The target is an archaeal VapC family toxin from a type II toxin-antitoxin system.

Target sequence: MSCWVRSAFLRSLSLRGCSGMSRVNFVLDTSVFIEHIVENAPFRSKAEELLRRGMRRETSVFVIPQVLSETLYVSSRIYRFAGVEEFNEKALEYVMWIAESFNVYDPVSLYVNAGELRKRLGIALTDCYVIASAEALGAKAVFARPEKEMLRVMGSVRDVVLFLAET

Starting minibinder: RRRRARRRRRRFARRVVSFLENGGDDDEYDDLYFDFISYIVNDDDFEDLLIALKSSSSSSSSALFIALMLFFFGDLLRRR

Co-folded model of the target and the binder:
Amino acid sequence: MSCWVRSAFLRSLSLRGCSGMSRVNFVLDTSVFIEHIVENAPFRSKAEELLRRGMRRETSVFVIPQVLSETLYVSSRIYRFAGVEEFNEKALEYVMWIAESFNVYDPVSLYVNAGELRKRLGIALTDCYVIASAEALGAKAVFARPEKEMLRVMGSVRDVVLFLAET
Amino acid sequence: RRRRARRRRRRFARRVVSFLENGGDDDEYDDLYFDFISYIVNDDDFEDLLIALKSSSSSSSSALFIALMLFFFGDLLRRR
């Protein structure tokens, strides 16, 4: 009996009362929240399902302060462009909802690992924080789709990243 | 620097107009969407894009701005 068959079976053991099940954990990038708030976003339904499962605690969804800050200013711009009158207030309300709904992950040591990733990979610092957090948590770092910078380093990060476009 | 940004904006605008007039597939839609989101996210590009779309004296530019808003952000304009 191979371990891959047992692994798939163990994921379903909540039906049988077995203990020690590992759940898949996720650390979400800003791009996931952008897909969630834009009506015609290509991966909105996948973002919605991921967030719903996290709110139900079927999975553990984590968010880092760097993504909260980025989401605040990006969602404000999205709302401003879309003509929402109180776009700053709506953006703050949204980010507060994220922080109340999911697990905020903010370890003191994260900056070392994120900085080393920035040096090695040369991708955006916020992406490095998300990936470093996922590595530390044994989780997947979730992005909407791979962008040009990420594609250049896919061989180095494939085991830790997950794209909504590929789910 | 500014010259490259203007070329990107002009090329993007032509791609949007072509897509609206002729249609396209889901991959073309996705690329236009993510390029537009990139303009919103990038501080250097966002304000220039906003100015380019809003400051035109032409009704065609205003119609393009409105079409982009409705195309990508329809529900955001209808507050709950």
């Amino acid at each position: 009996m191979s371990c891959w068959v047992r692994s798939a079976f163990l994921r379903s053991l909540s039906l049988r009362g077995c203990s020690g099940m590992s759940r898949v954990n996720f650390v979400l990038d800003t791009s996931v929240f952008i897909e969630h708030i834009v009506e015609n976003a290509p991966f909105r339904s996948k973002a919605e399902e991921l967030l719903r499962r996290g709110m139900r605690r079927e999975t553990s969804v984590f968010v880092i302060p760097q993504v909260l800050s980025e989401t605040l200013y990006v969602s404000s711009r999205i709302y401003r462009f879309a003509g929402v009158e109180e776009f700053n207030e709506k953006a703050l309300e949204y980010v507060m909802w994220i922080a109340e709904s999911f697990n905020v992950y903010d370890p003191v040591s994260l900056y070392v690992n994120a900085g080393e990733l920035r040096k090695r990979l040369g991708i955006a610092l916020t992406d490095c924080y998300v990936i470093a957090s996922a590595e530390a948590l044994g989780a997947k770092a979730v992005f909407a789709r791979p962008e040009k910078e990420m594609l250049r380093v896919m061989g180095s990060v494939r085991d830790v990243v997950l794209f909504l476009a590929e789910t | 620097r500014r010259r490259r940004a203007r070329r990107r904006r002009r090329r993007f605008a032509r791609r949007v107009v072509s897509f609206l007039e002729n249609g396209g597939d889901d991959d073309e839609y996705d690329d236009l969407y993510f390029d537009f989101i990139s303009y919103i996210v990038n501080d250097d590009d966002f304000e220039d894009l906003l100015i380019a779309l809003k400051s035109s004296s032409s009704s065609s530019s205003s119609a393009l701005f409105i079409a982009l808003m409705l195309f990508f952000f329809g529900d955001l304009l209808r507050r709950r």

All structures here are predicted, and every outcome is computed from them rather than measured.

## Step 1: Positions 37 and 70

Q: What happens on changing the binder's isoleucine 37 to threonine and leucine 70 to glutamate?

A: The variant scores far below the starting design, which remains the reference, the best so far and the base for further substitutions. Binder Ile37 rested against target Ile34, and Leu70 only grazed target Asn40; the variant cannot be placed reliably. Losing hydrophobic character at either position could be responsible.

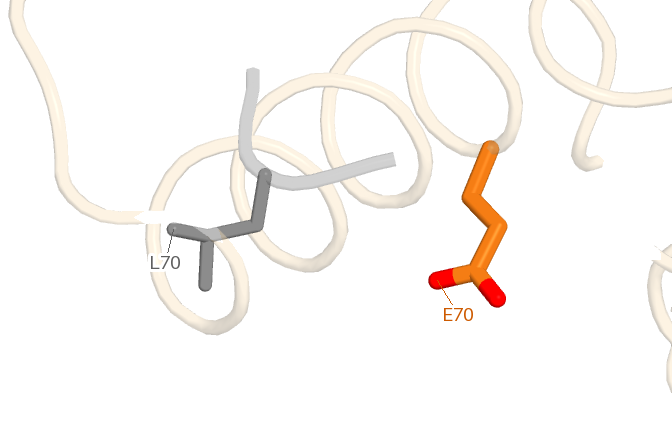
Leucine 70 to glutamate, overlaid on the reference pose, with the old side chain gray, the new one orange, and no target residue (blue in other close-ups) near enough to draw. The close-ups each come from a single predicted structure, whose polar contacts are dashed; the text goes by what most predictions agree on, which may be fewer bonds.

## Step 2: Positions 36 and 75

Q: How do phenylalanine 36 to tyrosine and aspartate 75 to tryptophan fare?

A: Predicted binding is much weaker, so neither is kept. Binder Phe36 lay against target Phe81, and Asp75 made a backbone hydrogen bond to target Glu39 despite their like charges. Tryptophan removes that charge but adds bulk; with no dependable model of the complex, the cause stays open.

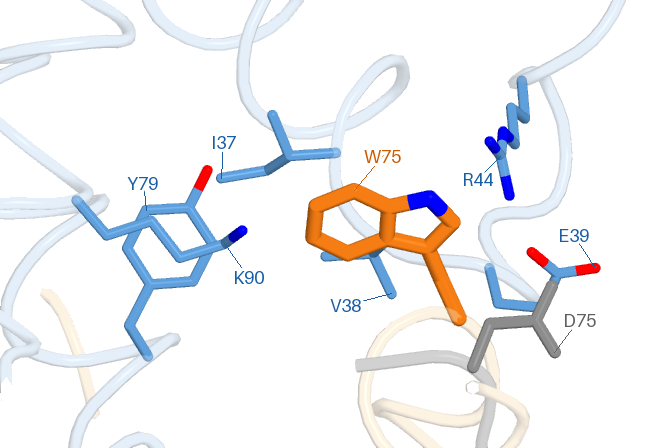
Aspartate 75 to tryptophan, with target residues including Val38, Glu39 and Arg44.

## Step 3: Positions 36, 71 and 75

Q: What about phenylalanine 36 to tyrosine, phenylalanine 71 to tyrosine and aspartate 75 to leucine?

A: This set also scores far below the reference and is dropped. Binder Phe71 had a backbone hydrogen bond to target Asn40, but the new contacts are uncertain. Tyr36 is shared with step 2, so its hydroxyl may be unwelcome near target Phe81, though neither step isolates it.

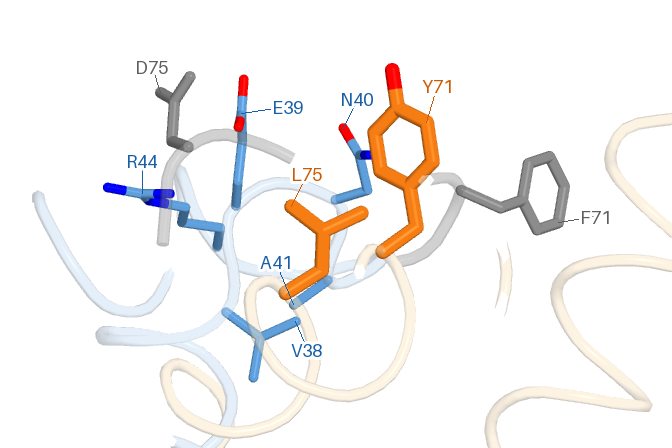
Phenylalanine 71 to tyrosine and aspartate 75 to leucine, overlaid on the reference pose near target Glu39 and Asn40.

## Step 4: Positions 43, 65 and 79

Q: What follows from aspartate 43 to glutamate, phenylalanine 65 to tyrosine and arginine 79 to alanine?

A: The design scores about level with the reference, which stays. Binder position 43 loses its salt bridge to target Arg77, position 65 leaves target Phe81, and position 79 has no lasting contact either way. A new backbone-to-backbone hydrogen bond between binder Phe71 and target Asn40 may compensate.

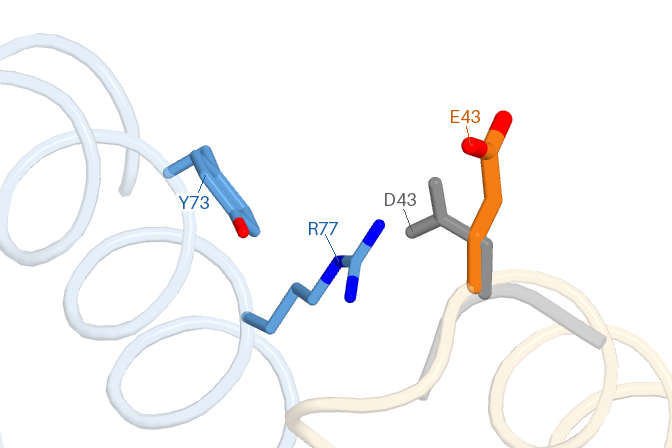
Aspartate 43 to glutamate beside target Tyr73 and Arg77.

## Step 5: Positions 31 and 70

Q: How does the binder respond to aspartate 31 to serine and leucine 70 to proline?

A: Predicted binding is essentially unchanged, and the reference stands. Binder Ser31 merely brushes target Arg145, where aspartate formed a salt bridge, suggesting that this bridge is dispensable. Binder Pro70, like the leucine, hardly reaches target Asn40.

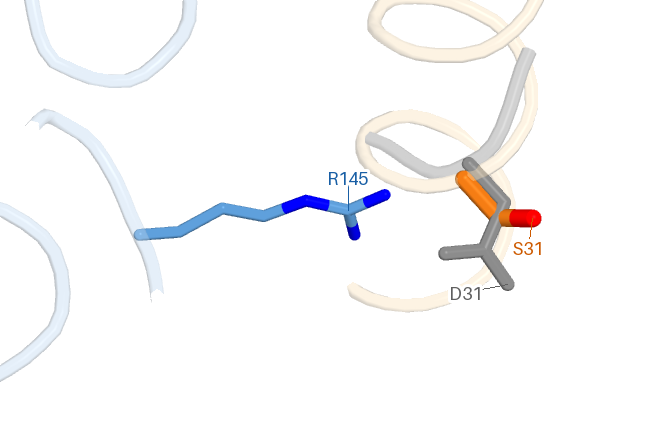
Aspartate 31 to serine beside target Arg145.

## Step 6: Positions 43, 69 and 72

Q: What comes of aspartate 43 to lysine, methionine 69 to leucine and phenylalanine 72 to tryptophan?

A: The variant is predicted to bind far more weakly and is set aside. The original residues met target Arg77, Phe81 and Asn40, respectively; now no trustworthy arrangement emerges. Lysine may repel target Arg77, unlike the glutamate tolerated in step 4, but the other substitutions could also contribute.

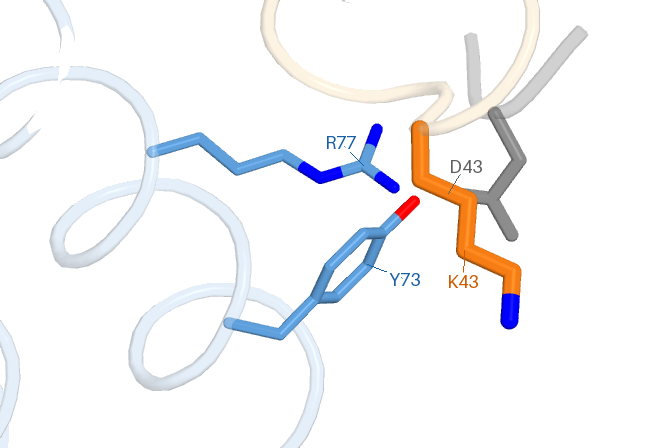
Aspartate 43 to lysine, overlaid on the reference pose near target Tyr73 and Arg77.

## Step 7: Positions 41, 53 and 77

Q: What is the effect of valine 41 to alanine, leucine 53 to serine and leucine 77 to glycine?

A: The design scores above the reference and replaces it, carrying all three forward. Binder Ala41 keeps the backbone hydrogen bond to target Arg77 but gives up Tyr73 and Val74. Binder Ser53 and Gly77 lose the leucines' contacts with target Phe81 and Ala82. These losses do not explain the gain, although binder Asp75 no longer sits near target Glu39, which may ease repulsion.

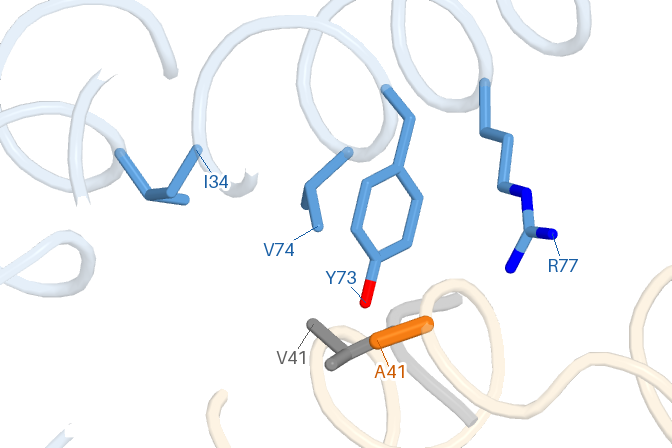
Valine 41 to alanine among target Ile34, Tyr73, Val74 and Arg77.

## Step 8: Positions 33 and 34

Q: How do tyrosine 33 to methionine and phenylalanine 34 to isoleucine fare?

A: Together they score far below the new reference and are discarded. Binder Tyr33 hydrogen-bonded to target Glu35 and nestled against Val38, Ala41 and Pro42. Binder Phe34 met target Glu35, Phe43, Ala144 and Arg145. Without these broad rings the binder's placement is uncertain, suggesting that at least one is an anchor.

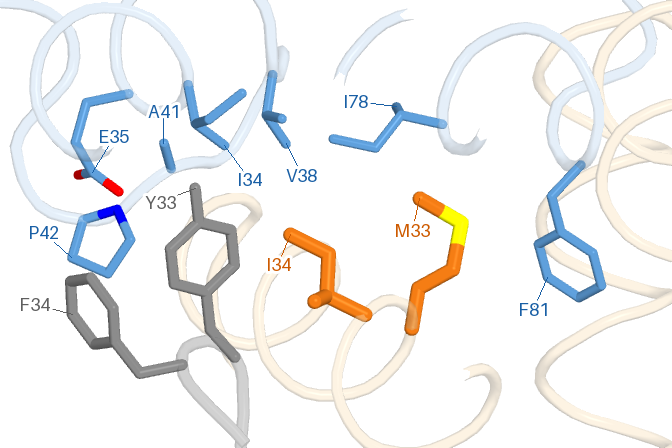
Tyrosine 33 to methionine and phenylalanine 34 to isoleucine, overlaid on the reference pose near target Glu35, Val38 and Pro42.

## Step 9: Positions 40 and 72

Q: What about isoleucine 40 to valine with phenylalanine 72 to tyrosine?

A: Weaker binding is predicted, so the reference holds. Binder Val40 preserves the contacts with target Arg77, while Tyr72 retains target Ile78 and Ala82 but loses Val38. A hydroxyl may suit this nonpolar patch poorly, though the smaller valine could also matter.

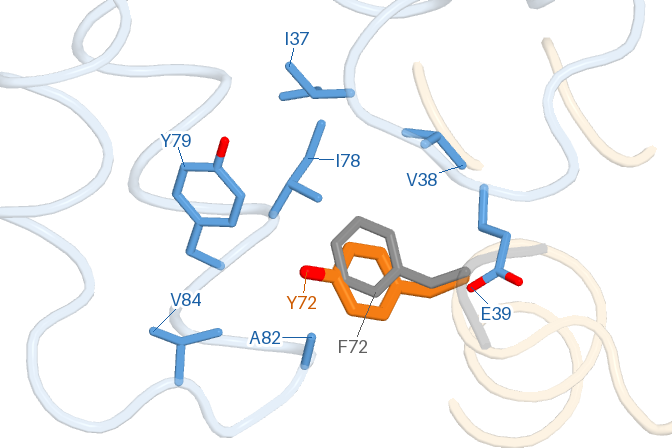
Phenylalanine 72 to tyrosine, with target residues including Val38, Ile78 and Ala82.

## Step 10: Positions 73 and 75

Q: What happens with phenylalanine 73 to aspartate and aspartate 75 to isoleucine?

A: The variant is predicted to bind more tightly and becomes the reference. Binder position 73 trades packing against target Ala82 for a glancing contact with Phe81. Position 75, which had no persistent contact, now forms a backbone-to-backbone hydrogen bond with target Asn40. The binder shifts, bringing its Phe46 and Leu76 onto target Phe81 in place of its Phe36 and Leu68. This reseating may underlie the gain, which cannot be assigned to either substitution alone.

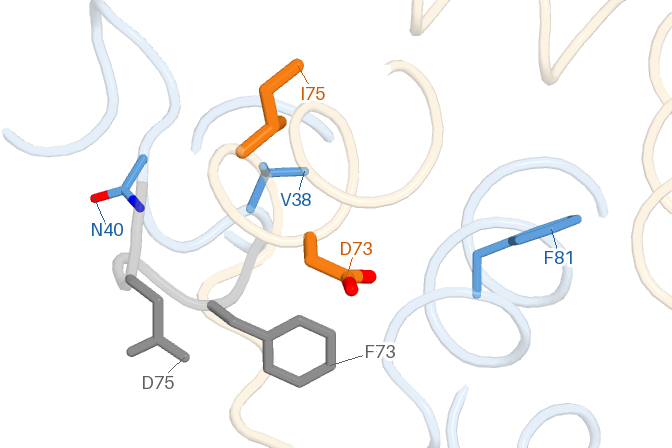
Phenylalanine 73 to aspartate and aspartate 75 to isoleucine near target Val38, Asn40 and Phe81, with the old binder overlaid on the new pose.

## Step 11: Positions 30, 42 and 50

Q: What results from aspartate 30 to asparagine, asparagine 42 to aspartate and leucine 50 to methionine?

A: The design scores on a par with the reference and is not adopted. Binder position 30 still leans on target Pro42, and position 42 still skims target Arg77. Binder Met50 keeps target Arg80 but loses Phe81, as binder Phe36 returns to that ring and Phe46 leaves it.

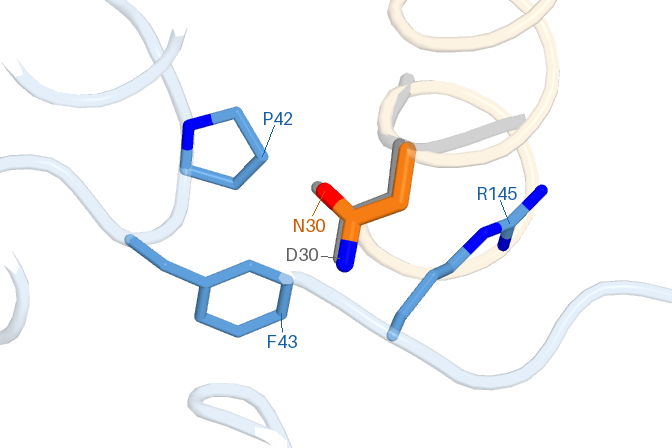
Aspartate 30 to asparagine beside target Pro42, Phe43 and Arg145.

## Step 12: Positions 50 and 74

Q: And leucine 50 to methionine with glycine 74 to arginine?

A: Predicted binding hardly changes, leaving the reference in place. Binder Met50 covers target Arg80 and Phe81 as leucine did. Position 74 keeps its hydrogen bond to target Asn40, plausibly because that bond uses the binder's backbone.

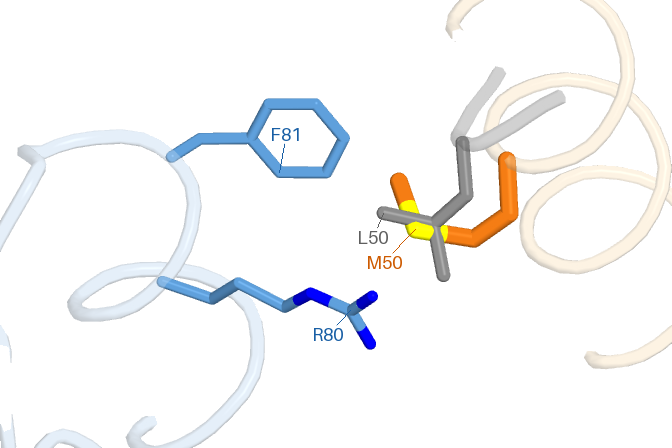
Leucine 50 to methionine beside target Arg80 and Phe81.

## Step 13: Positions 42, 50 and 76

Q: How does the binder respond to asparagine 42 to aspartate, leucine 50 to methionine and leucine 76 to phenylalanine?

A: It scores below the reference, and none is kept. Binder positions 42 and 50 retain their contacts, while Phe76 reaches target Val38 and Ile78 in addition to Phe81 and Ala82. The contacts offer no clear reason for the decline.

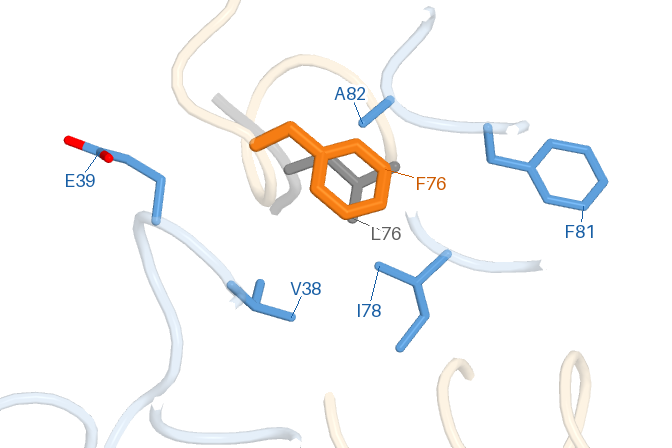
Leucine 76 to phenylalanine among target Val38, Ile78, Phe81 and Ala82.

## Step 14: Positions 56 and 76

Q: What if serine 56 to alanine accompanies leucine 76 to phenylalanine?

A: This pair scores about even with the reference, which is retained. Binder position 56 makes no stable contact before or after, and Phe76 again extends to target Val38 and Ile78. The larger ring brings no evident benefit, and the decline in step 13 may reflect that particular combination.

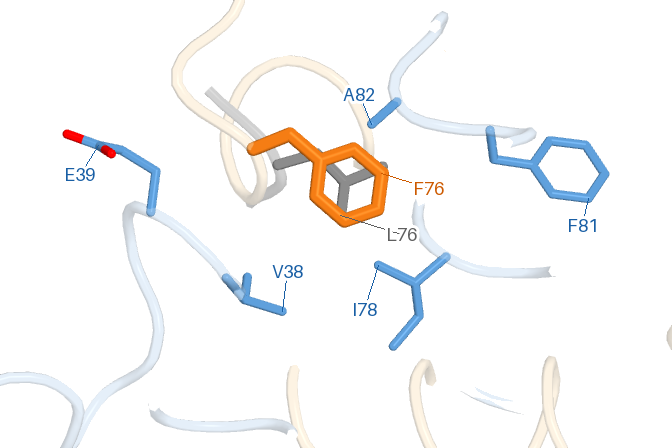
Leucine 76 to phenylalanine, with target Val38, Glu39, Ile78, Phe81 and Ala82.

## Step 15: Positions 47 and 50

Q: What comes of glutamate 47 to aspartate and leucine 50 to methionine?

A: Binding is predicted to be much the same, and neither is carried forward. Binder position 47 has no firm target contact in either form. Binder Met50 and Phe46 lose target Phe81 while binder Phe36 regains it, suggesting that this ring accepts different hydrophobic partners.

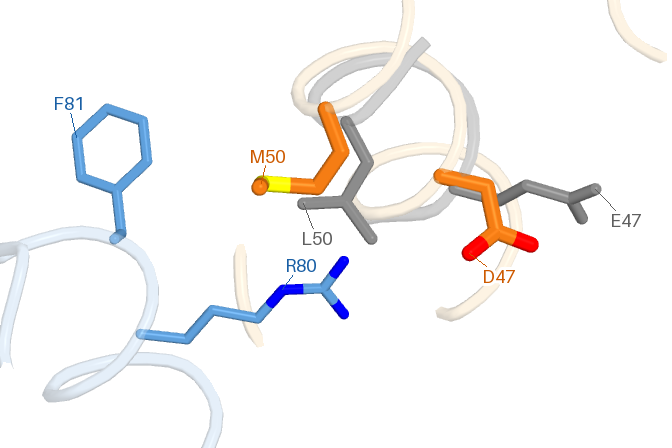
Glutamate 47 to aspartate and leucine 50 to methionine near target Arg80 and Phe81.

## The resulting design

The step 10 design is the overall best, scoring far above the start. It combines valine 41 to alanine, leucine 53 to serine, leucine 77 to glycine, phenylalanine 73 to aspartate and aspartate 75 to isoleucine.

Final sequence: RRRRARRRRRRFARRVVSFLENGGDDDEYDDLYFDFISYIANDDDFEDLLIASKSSSSSSSSALFIALMLFFDGILGRRR

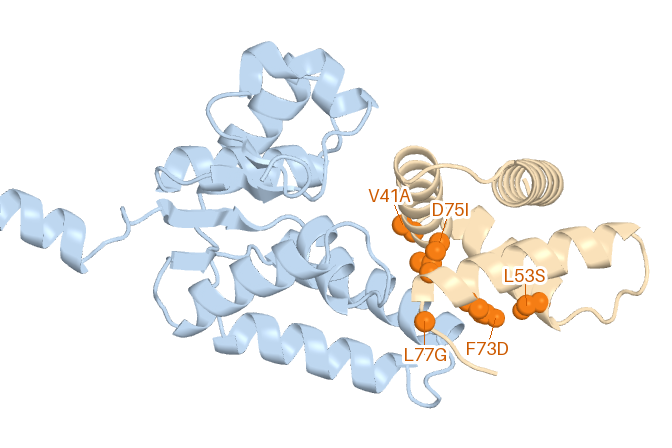
The final complex, with the target pale blue, the binder pale orange and side chains that differ from the start as orange spheres.

## What this target wants

The predictions favor keeping aromatic Tyr33 and Phe34 on the binder's second helix, against the target surface around Glu35, with hydrophobic binder Ile37 on target Ile34. They also favor nonpolar side chains around target Phe81, supplied by binder Ile40, Phe46, Leu49, Leu50, Met69 and Leu76; methionine can serve at 50.

Backbone hydrogen bonds link binder positions 40 and 41 to target Arg77, and 74 and 75 to target Asn40. Small residues at binder positions 41, 53 and 77 are favored as a group, as is Asp73 paired with Ile75. The salt bridges from binder Asp31 and Asp43 each appear dispensable.

The predictions argue against removing both rings at binder positions 33 and 34. They also suggest caution with Thr37, Glu70, Lys43, Tyr36, and tyrosine or tryptophan at 72, although each of these appears only alongside other substitutions.